Q: What is the starting design, and how does it sit on its target?

A: It is a helical minibinder of 63 residues, set against a SiaC family regulatory phosphoprotein domain-containing protein from Bacteroidota. Its first helix lies across a mostly helical face of the target. All structures and binding effects described here are computed predictions rather than measurements.

Q: Here is the target sequence: MLYYKESTKETPIVSLNPDKGVFLIDGNCESESPDEFFTEITNWINNYSRNPQETTTLTINLGGINISSSKYLLNIIYQLEDLHKENFKVRIRWVYKNGEDGNYELGKDYNEMVSIPFEFIETVENFVSNI

And here is the starting binder: MRAAGGTPAARRRALEIRKAILIADVRLYLQRAGDPEPSPEAVRREIIRFPPDDPELLRELLR

This is the structural model for those sequences.
């Protein structure tokens, strides 16, 4: 079943399409109590992983992120790493804006922790609503 | 990693997040290798054996 959650000031848009294997996390990850939010996502992905698509693509377009949320995001990426090690095709599209110090480097850090191929996608700031 | 873009405070916050996830990754590796409660010293030794490429991140990890 498609999973969709609208953004808040402190949590991102989440769109998890099981029929296409297309996942999106888009926005701020700055909740001071992120456990329930991310546990719902990790449980959904665990269930998807029982019968996944041949290819799964996760697109990550972060706003601000705090330490707690970054560790939960690591857990999500490791769930996909498990799929990748089971010989399903997995890729991560890491979206960043030029001039946002740390965002690109954070994506590079995650990429070094797993064998999943990352595609790094630069976007323009503010003017265009996500081409 | 807010959209603050390049301020010293924003850069420091970004570095703290990167440090935290690398430490979490090293702890997971050590747990899977048979150390269920890795000490800070064990984590430090693993970082020295397999350092990240980024010298600024490495300095922060070993500070």
């Amino acid at each position: 079943m498609l999973y969709y959650k609208e953004s808040t000031k402190e949590t991102p848009i989440v769109s998890l399409n099981p029929d296409k294997g297309v996942f999106l996390i888009d926005g701020n990850c700055e909740s001071e109590s992120p456990d329930e939010f991310f546990t719902e996502i990790t449980n959904w992905i665990n269930n998807y992983s029982r019968n996944p698509q041949e290819t799964t693509t996760l697109t990550i377009n972060l706003g601000g992120i705090n330490i707690s949320s970054s560790k939960y995001l690591l857990n999500i990426i490791y769930q996909l790493e498990d799929l990748h090690k089971e010989n399903f095709k997995v890729r991560i599209r890491w979206v960043y804006k030029n001039g946002e110090d740390g965002n690109y480097e954070l994506g590079k850090d995650y990429n070094e922790m797993v064998s999943i191929p990352f595609e790094f996608i630069e976007t323009v700031e503010n003017f265009v609503s996500n081409i | 990693m807010r959209a603050a873009g390049g301020t010293p405070a924003a850069r420091r916050r970004a570095l703290e997040i990167r440090k935290a996830i690398l430490i979490a990754d090293v702890r997971l590796y050590l747990q899977r290798a048979g150390d269920p409660e890795p000490s800070p010293e064990a984590v430090r030794r693993e970082i020295i054996r397999f350092p990240p490429d980024d010298p600024e991140l490495l300095r922060e990890l070993l500070r």

Which residues meet?

A: Along the binder's first helix, I17 rests on target I65, and A20 on target I67. Binder I21 sits among target S70, L106, Y110 and M113, while binder L22 touches M113 and binder L28 leans on target Y78. Binder R18 lies against target E105 and D109, forming a salt bridge with the latter. Binder D25 touches target M113 and hydrogen-bonds to Y78. In a binder loop, D53 lies near the similarly charged E112 of the target.

Each round makes one or more swaps in the parent sequence, meaning the best binder so far.

Q: What does I17N do in the first round?

A: It underperforms in silico. The isoleucine covers target I65, a nonpolar loop residue, and with asparagine the binder has no reliably predicted placement. A small polar amide is probably a poor substitute in that hydrophobic contact. The parent sequence keeps I17.

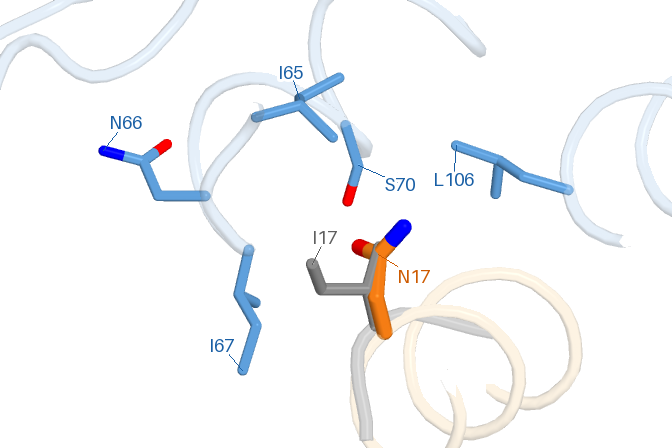
Binder swap I17N overlaid on the earlier pose near target I65, N66 and I67, with the old side chain gray, the new one orange and target residues blue. Throughout, dashed lines are the polar contacts of just the one model drawn; some don't hold up in repeat predictions, and the text doesn't count them.

Q: What about I21P, E46Y and L57I together?

A: The predicted effect is negative, and all three are dropped. In the parent sequence, I21 is nestled among target S70, L106, Y110 and M113, E46 in the second helix has no stable partner, and L57 in the third only grazes target D109. The variant's binding position is uncertain. Proline is the natural suspect, since it disrupts helical hydrogen bonding in the middle of the interface, but this round cannot separate the swaps.

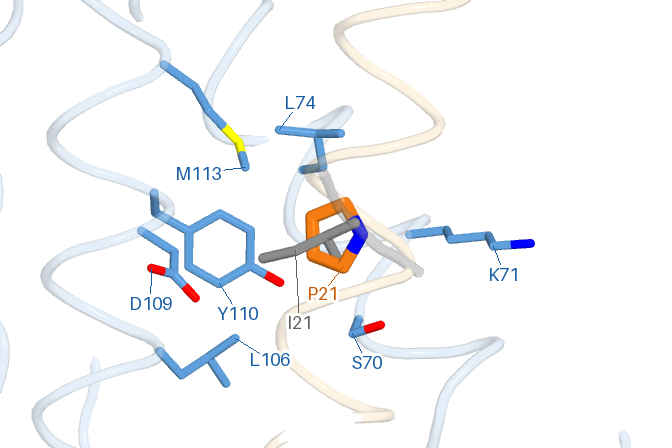
Binder swap I21P overlaid on the earlier pose, among target residues including S70, L106, Y110 and M113.

Q: How does L22W fare?

A: It outperforms the parent sequence in silico by a wide margin and is carried forward. Leucine at this first-helix position reaches only target M113, whereas tryptophan spreads over D109, E112 and M113. Its broad ring plausibly covers both the methionine and the carbon stems of the acidic side chains.

The surroundings adjust too. Binder I21 and A24 gain contact with target K71, I21 loses target L106, and binder D53 gains a backbone hydrogen bond to target E112. Some of the benefit may come from that resettling.

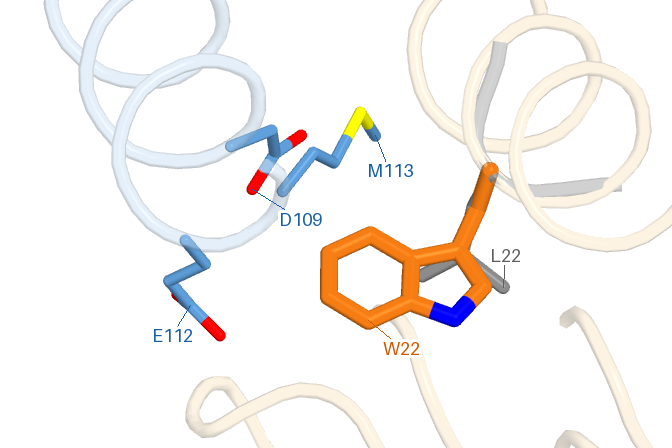
Binder swap L22W beside target D109, E112 and M113.

Q: And Y29R, farther along that helix?

A: This variant is expected to be a stronger binder, so R29 joins the parent sequence. The tyrosine has no lasting contact with the target, and the arginine only brushes target Y78, so the contacts do not explain the gain. A flexible, charged side chain may simply suit this edge position better.

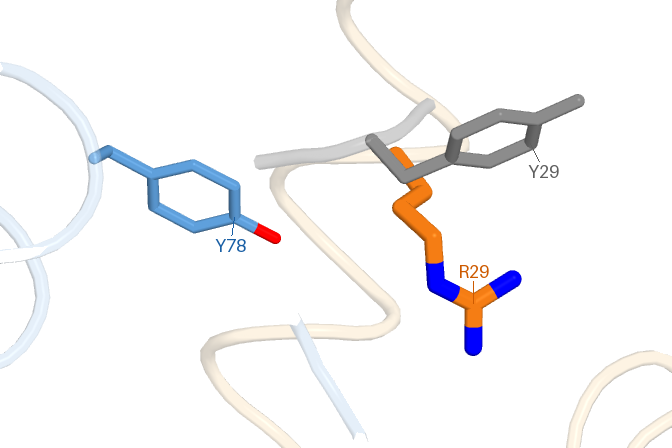
Binder swap Y29R near target Y78.

Q: What happens with A20R?

A: The predicted effect is strongly negative, and A20 stays. Alanine sets its methyl group against target I67, while the arginine variant cannot be placed with confidence. Target K71 is close by, so repulsion between positive charges is a possible cause, perhaps combined with an awkward fit for the long side chain.

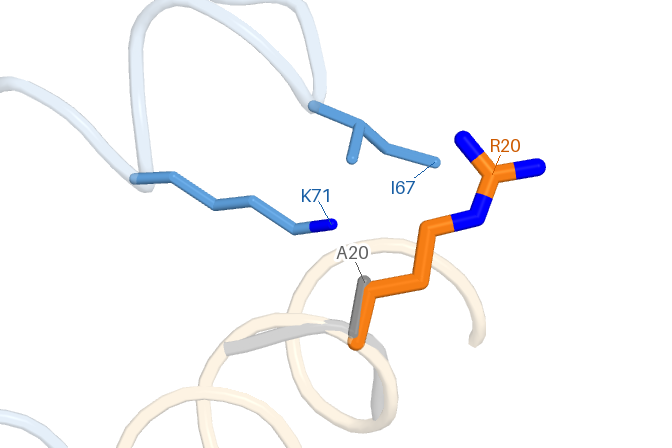
Binder swap A20R overlaid on the earlier pose beside target I67 and K71.

Q: How does the combination of R11N, R18V and A20S do?

A: It is expected to be a much weaker binder, and none of it is kept. All three sit in the first helix. Beforehand, R11 skims target D101, R18 lies along target E105 and L106 while pairing with D109, and A20 touches target I67. Afterward, no dependable arrangement emerges. Valine has neither the reach nor the charge for that salt bridge, and serine puts a hydroxyl by a nonpolar partner. Either could matter, but the loss cannot be assigned to one swap.

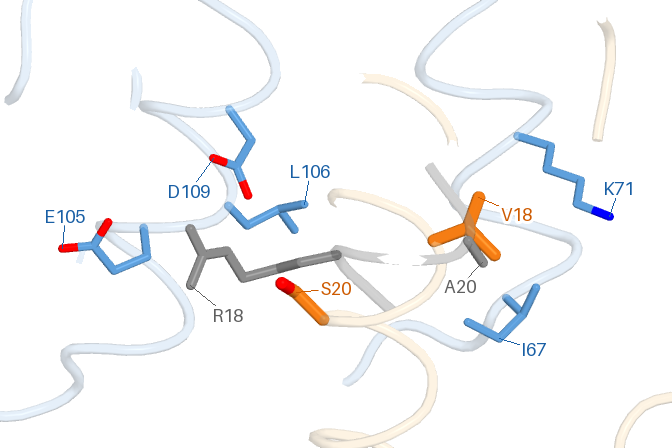
Binder swaps R18V and A20S with target I67, K71, E105, L106 and D109.

Q: What comes of I21V?

A: It outperforms the parent sequence in silico and is adopted. Valine, one carbon smaller, keeps the contacts with target S70, Y110 and M113 and gives up the one with K71. This central site may be a little tight for isoleucine, so that a shorter hydrophobic side chain lets the helix settle more comfortably.

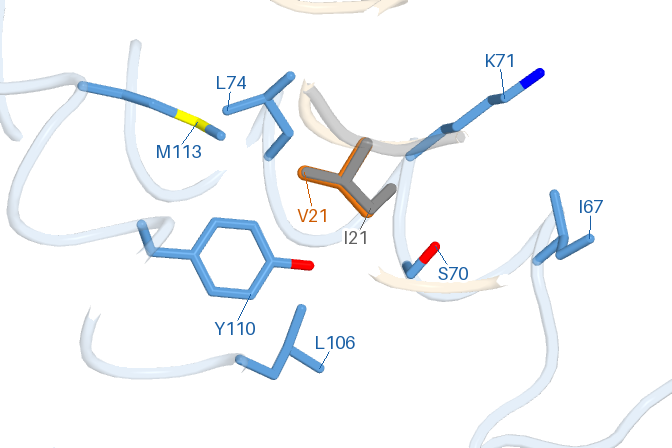
Binder swap I21V among target residues including S70, K71, Y110 and M113.

Q: What about making D25S, R27E and D53K at once?

A: The predicted effect is positive, and all three enter the parent sequence. At binder position 25, serine gives up aspartate's hydrogen bond to target Y78, keeps M113 and adds L74. Position 27 has no regular target partner before or after. In the loop, K53 retains the packing and backbone hydrogen bond with target E112, without the like-charge pairing that D53 brings.

Relieving that repulsion could help, as could removing a charge from the nonpolar surroundings of target L74 and M113. No variant isolates either effect.

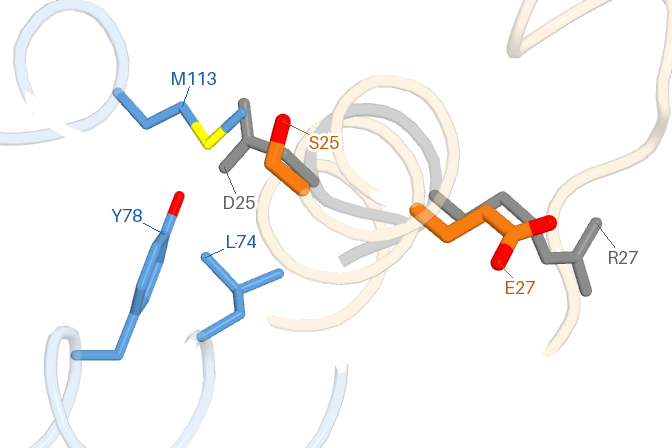
Binder swaps D25S and R27E with target L74, Y78 and M113.

Q: And A4N with A20E and K53H?

A: The predicted effect is neutral, so the parent sequence stands. Binder position 4, in a loop, stays free of the target. E20 keeps the contact with target I67 and adds a salt bridge to K71, while H53 preserves lysine's interactions with target E112 and adds a hydrogen bond. The new bonds may only repay the cost of shedding water, or the swaps may offset one another. Since glutamate fits at position 20 here, size alone seems unlikely to explain the arginine result.

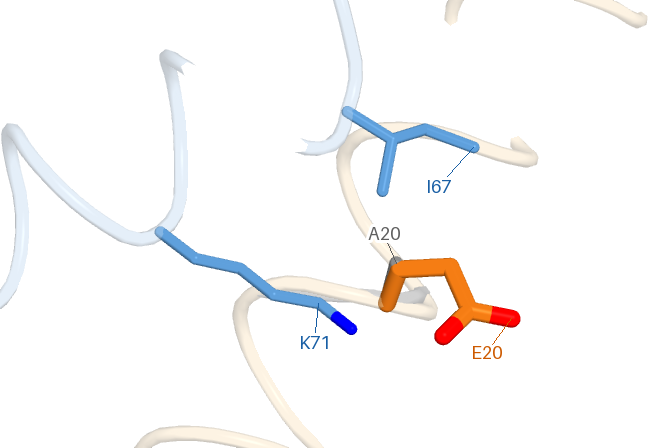
Binder swap A20E beside target I67 and K71.

Q: What does L57Y do in the third helix?

A: It underperforms heavily in silico, and L57 remains. Leucine scarcely reaches target D109, whereas tyrosine presses against it and forms a hydrogen bond. Those added contacts do not account for the loss. The larger ring might disturb the binder's own packing, or intrude where binder R18 and W22 already engage D109.

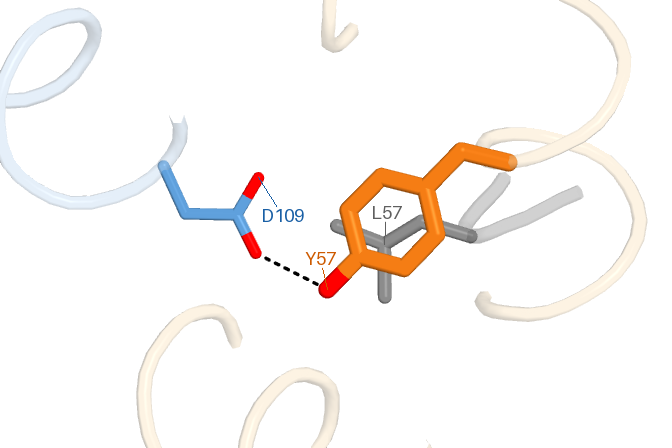
Binder swap L57Y beside target D109.

Q: How about R2M?

A: It performs about level with the parent sequence in silico and is not kept. Neither side chain holds on to the target from this N-terminal loop. Elsewhere, the backbone of binder G6 gains a hydrogen bond to target D101, and binder R13 gains one to the backbone of target I65, with no net predicted benefit.

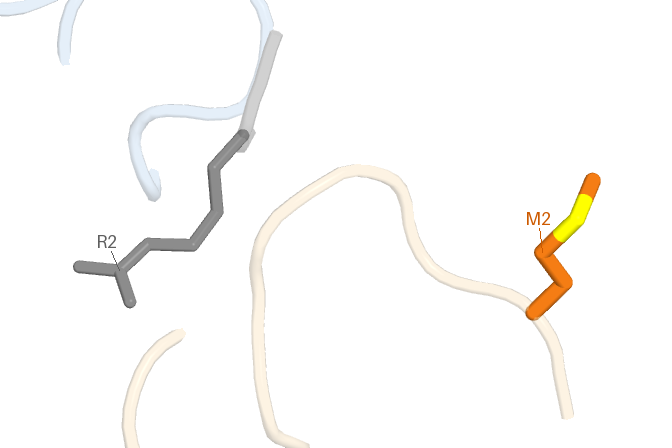
Binder swap R2M, with the old binder overlaid on the new pose and no target residue near enough to draw.

Q: E16K reverses a charge. What follows?

A: Predicted binding is essentially unchanged, and E16 stays. Both glutamate and lysine only graze target I67 from the first helix. The position probably faces mostly solvent, where either charge is acceptable.

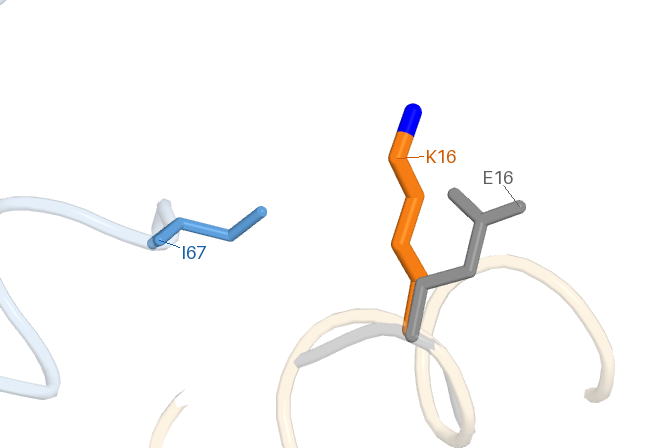
Binder swap E16K near target I67.

Q: What is the outcome for A14L?

A: The variant is expected to bind about as well as the parent sequence, which keeps A14. Leucine turns a glancing touch on target G102 into a fuller contact, but binder R18, one helical turn away, loses its contact with target L106. The two changes may cancel.

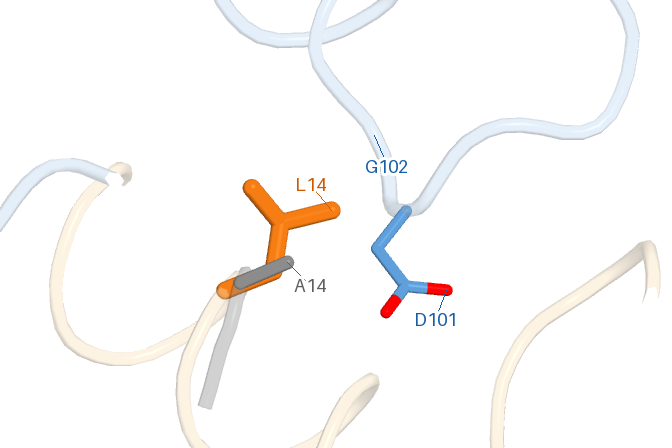
Binder swap A14L beside target D101 and G102.

Q: And A4S?

A: It makes no appreciable difference in silico and is set aside. Alanine in this loop has no consistent partner, and serine merely skims target G99, probably too lightly to matter.

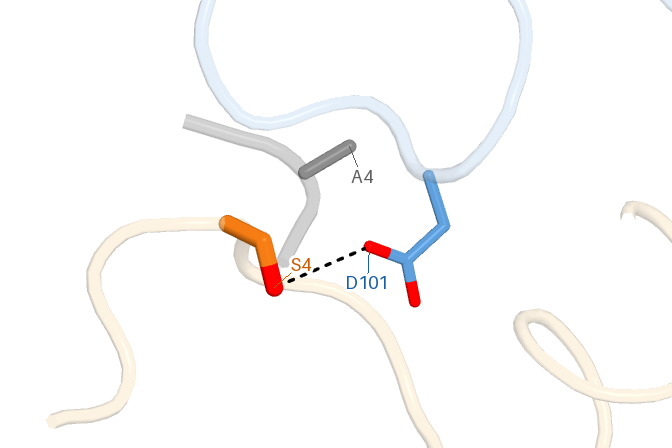
Binder swap A4S near target D101, with the old binder overlaid on the new pose.

Q: How does R32H compare?

A: The predicted effect is neutral, and R32 is retained. Near the end of the first helix, arginine forms a salt bridge with target D82, while histidine makes no lasting contact. That bridge seems to contribute little, as is common for ion pairs exposed to water.

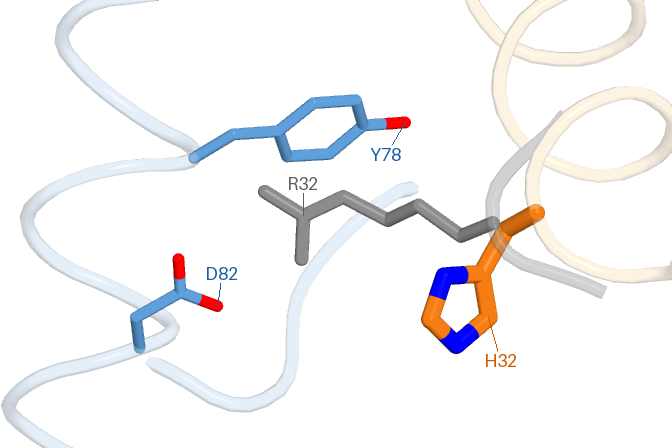
Binder swap R32H near target Y78 and D82.

Q: What does S25V do?

A: It roughly matches the parent sequence in silico, so S25 stays. Valine keeps target L74 and M113 and also reaches Y78. Binder R29 gains hydrogen bonds to target Y78 and the backbone of M113, and binder R32 settles against Y78, but binder I17 loses target I67. The contacts shift without a clear advantage, suggesting that position 25 accepts small uncharged side chains, polar or not.

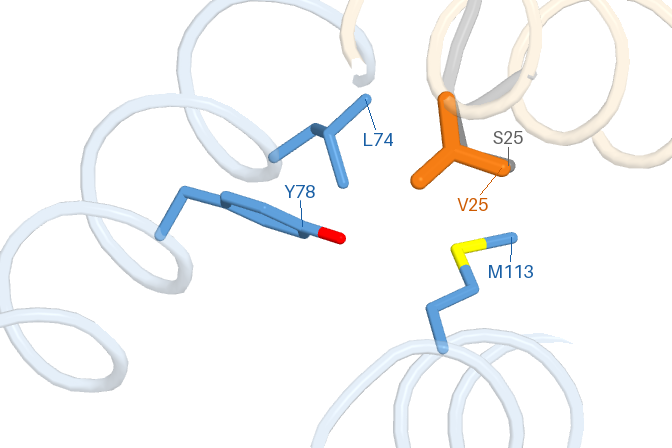
Binder swap S25V beside target L74, Y78 and M113.

Q: What about M1R?

A: Expected binding stays about the same, and the swap is not carried forward. Neither methionine nor arginine engages the target from the tip of the chain, which fits the lack of effect.

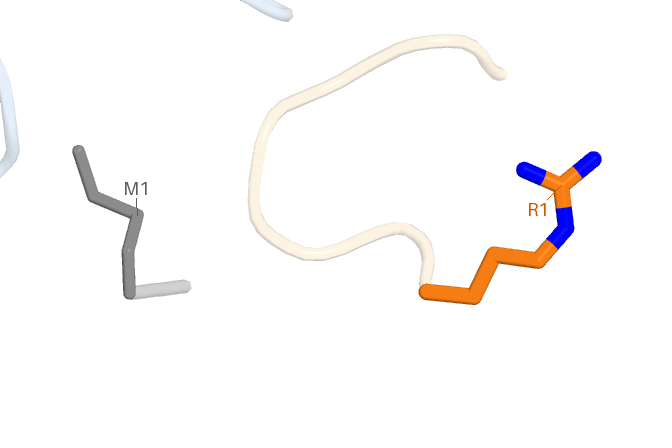
Binder swap M1R, with the old binder overlaid on the new pose and no target residue within drawing range.

Q: And R32M?

A: It is on a par with the parent sequence in silico, so R32 again remains. Methionine loses the salt bridge to target D82 and finds no steady replacement. Together with the histidine result, this suggests that the bridge is dispensable.

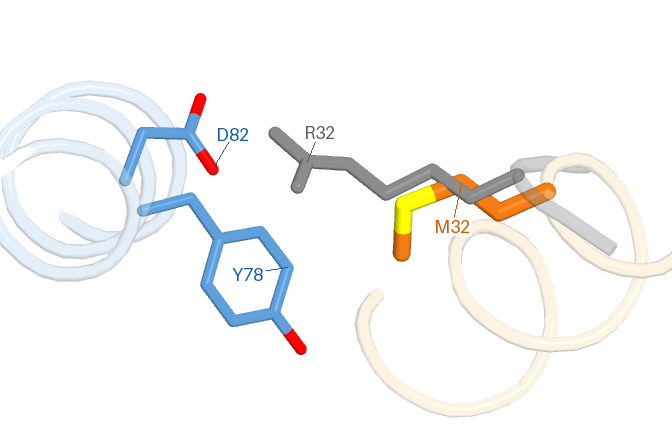
Binder swap R32M near target Y78 and D82.

Q: Which design comes out best overall?

A: The one carrying I21V, L22W, D25S, R27E, Y29R and D53K. It is expected to be a much stronger binder than the start, and its interface is predicted with confidence.

Its sequence is: MRAAGGTPAARRRALEIRKAVWIASVELRLQRAGDPEPSPEAVRREIIRFPPKDPELLRELLR

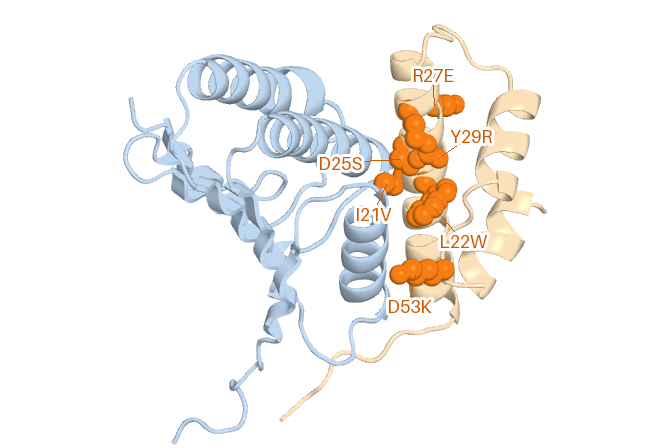
The whole final complex, with the target pale blue, the binder pale orange and side chains that differ from the start as orange spheres.

Q: So what does this target want from a binder?

A: The predictions favor a helix with a closely fitted, largely nonpolar face. At its center, they favor a broad aromatic at binder position 22, covering target D109, E112 and M113, and a compact valine at 21, against target S70, Y110 and M113. Hydrophobic I17 and small A20 on the binder cover target I65 and I67, while binder A24 and L28 meet target K71 and Y78, though neither of those two is varied.

Around that core, the favored design keeps binder R18 paired with target D109 and has arginine at 29. It also has a small uncharged residue at 25 and lysine at 53, beside target E112, although the support for R18 and for replacing the two aspartates comes only from combined swaps.

The predictions argue against asparagine at binder position 17, arginine at 20 and tyrosine at 57, and less directly against proline at 21 or valine at 18. The swaps tried at binder positions 1, 2, 4, 14, 16 and 32 matter little. On this surface, predicted binding appears to depend more on fit along the center of the helix than on extra polar bonds at its edges.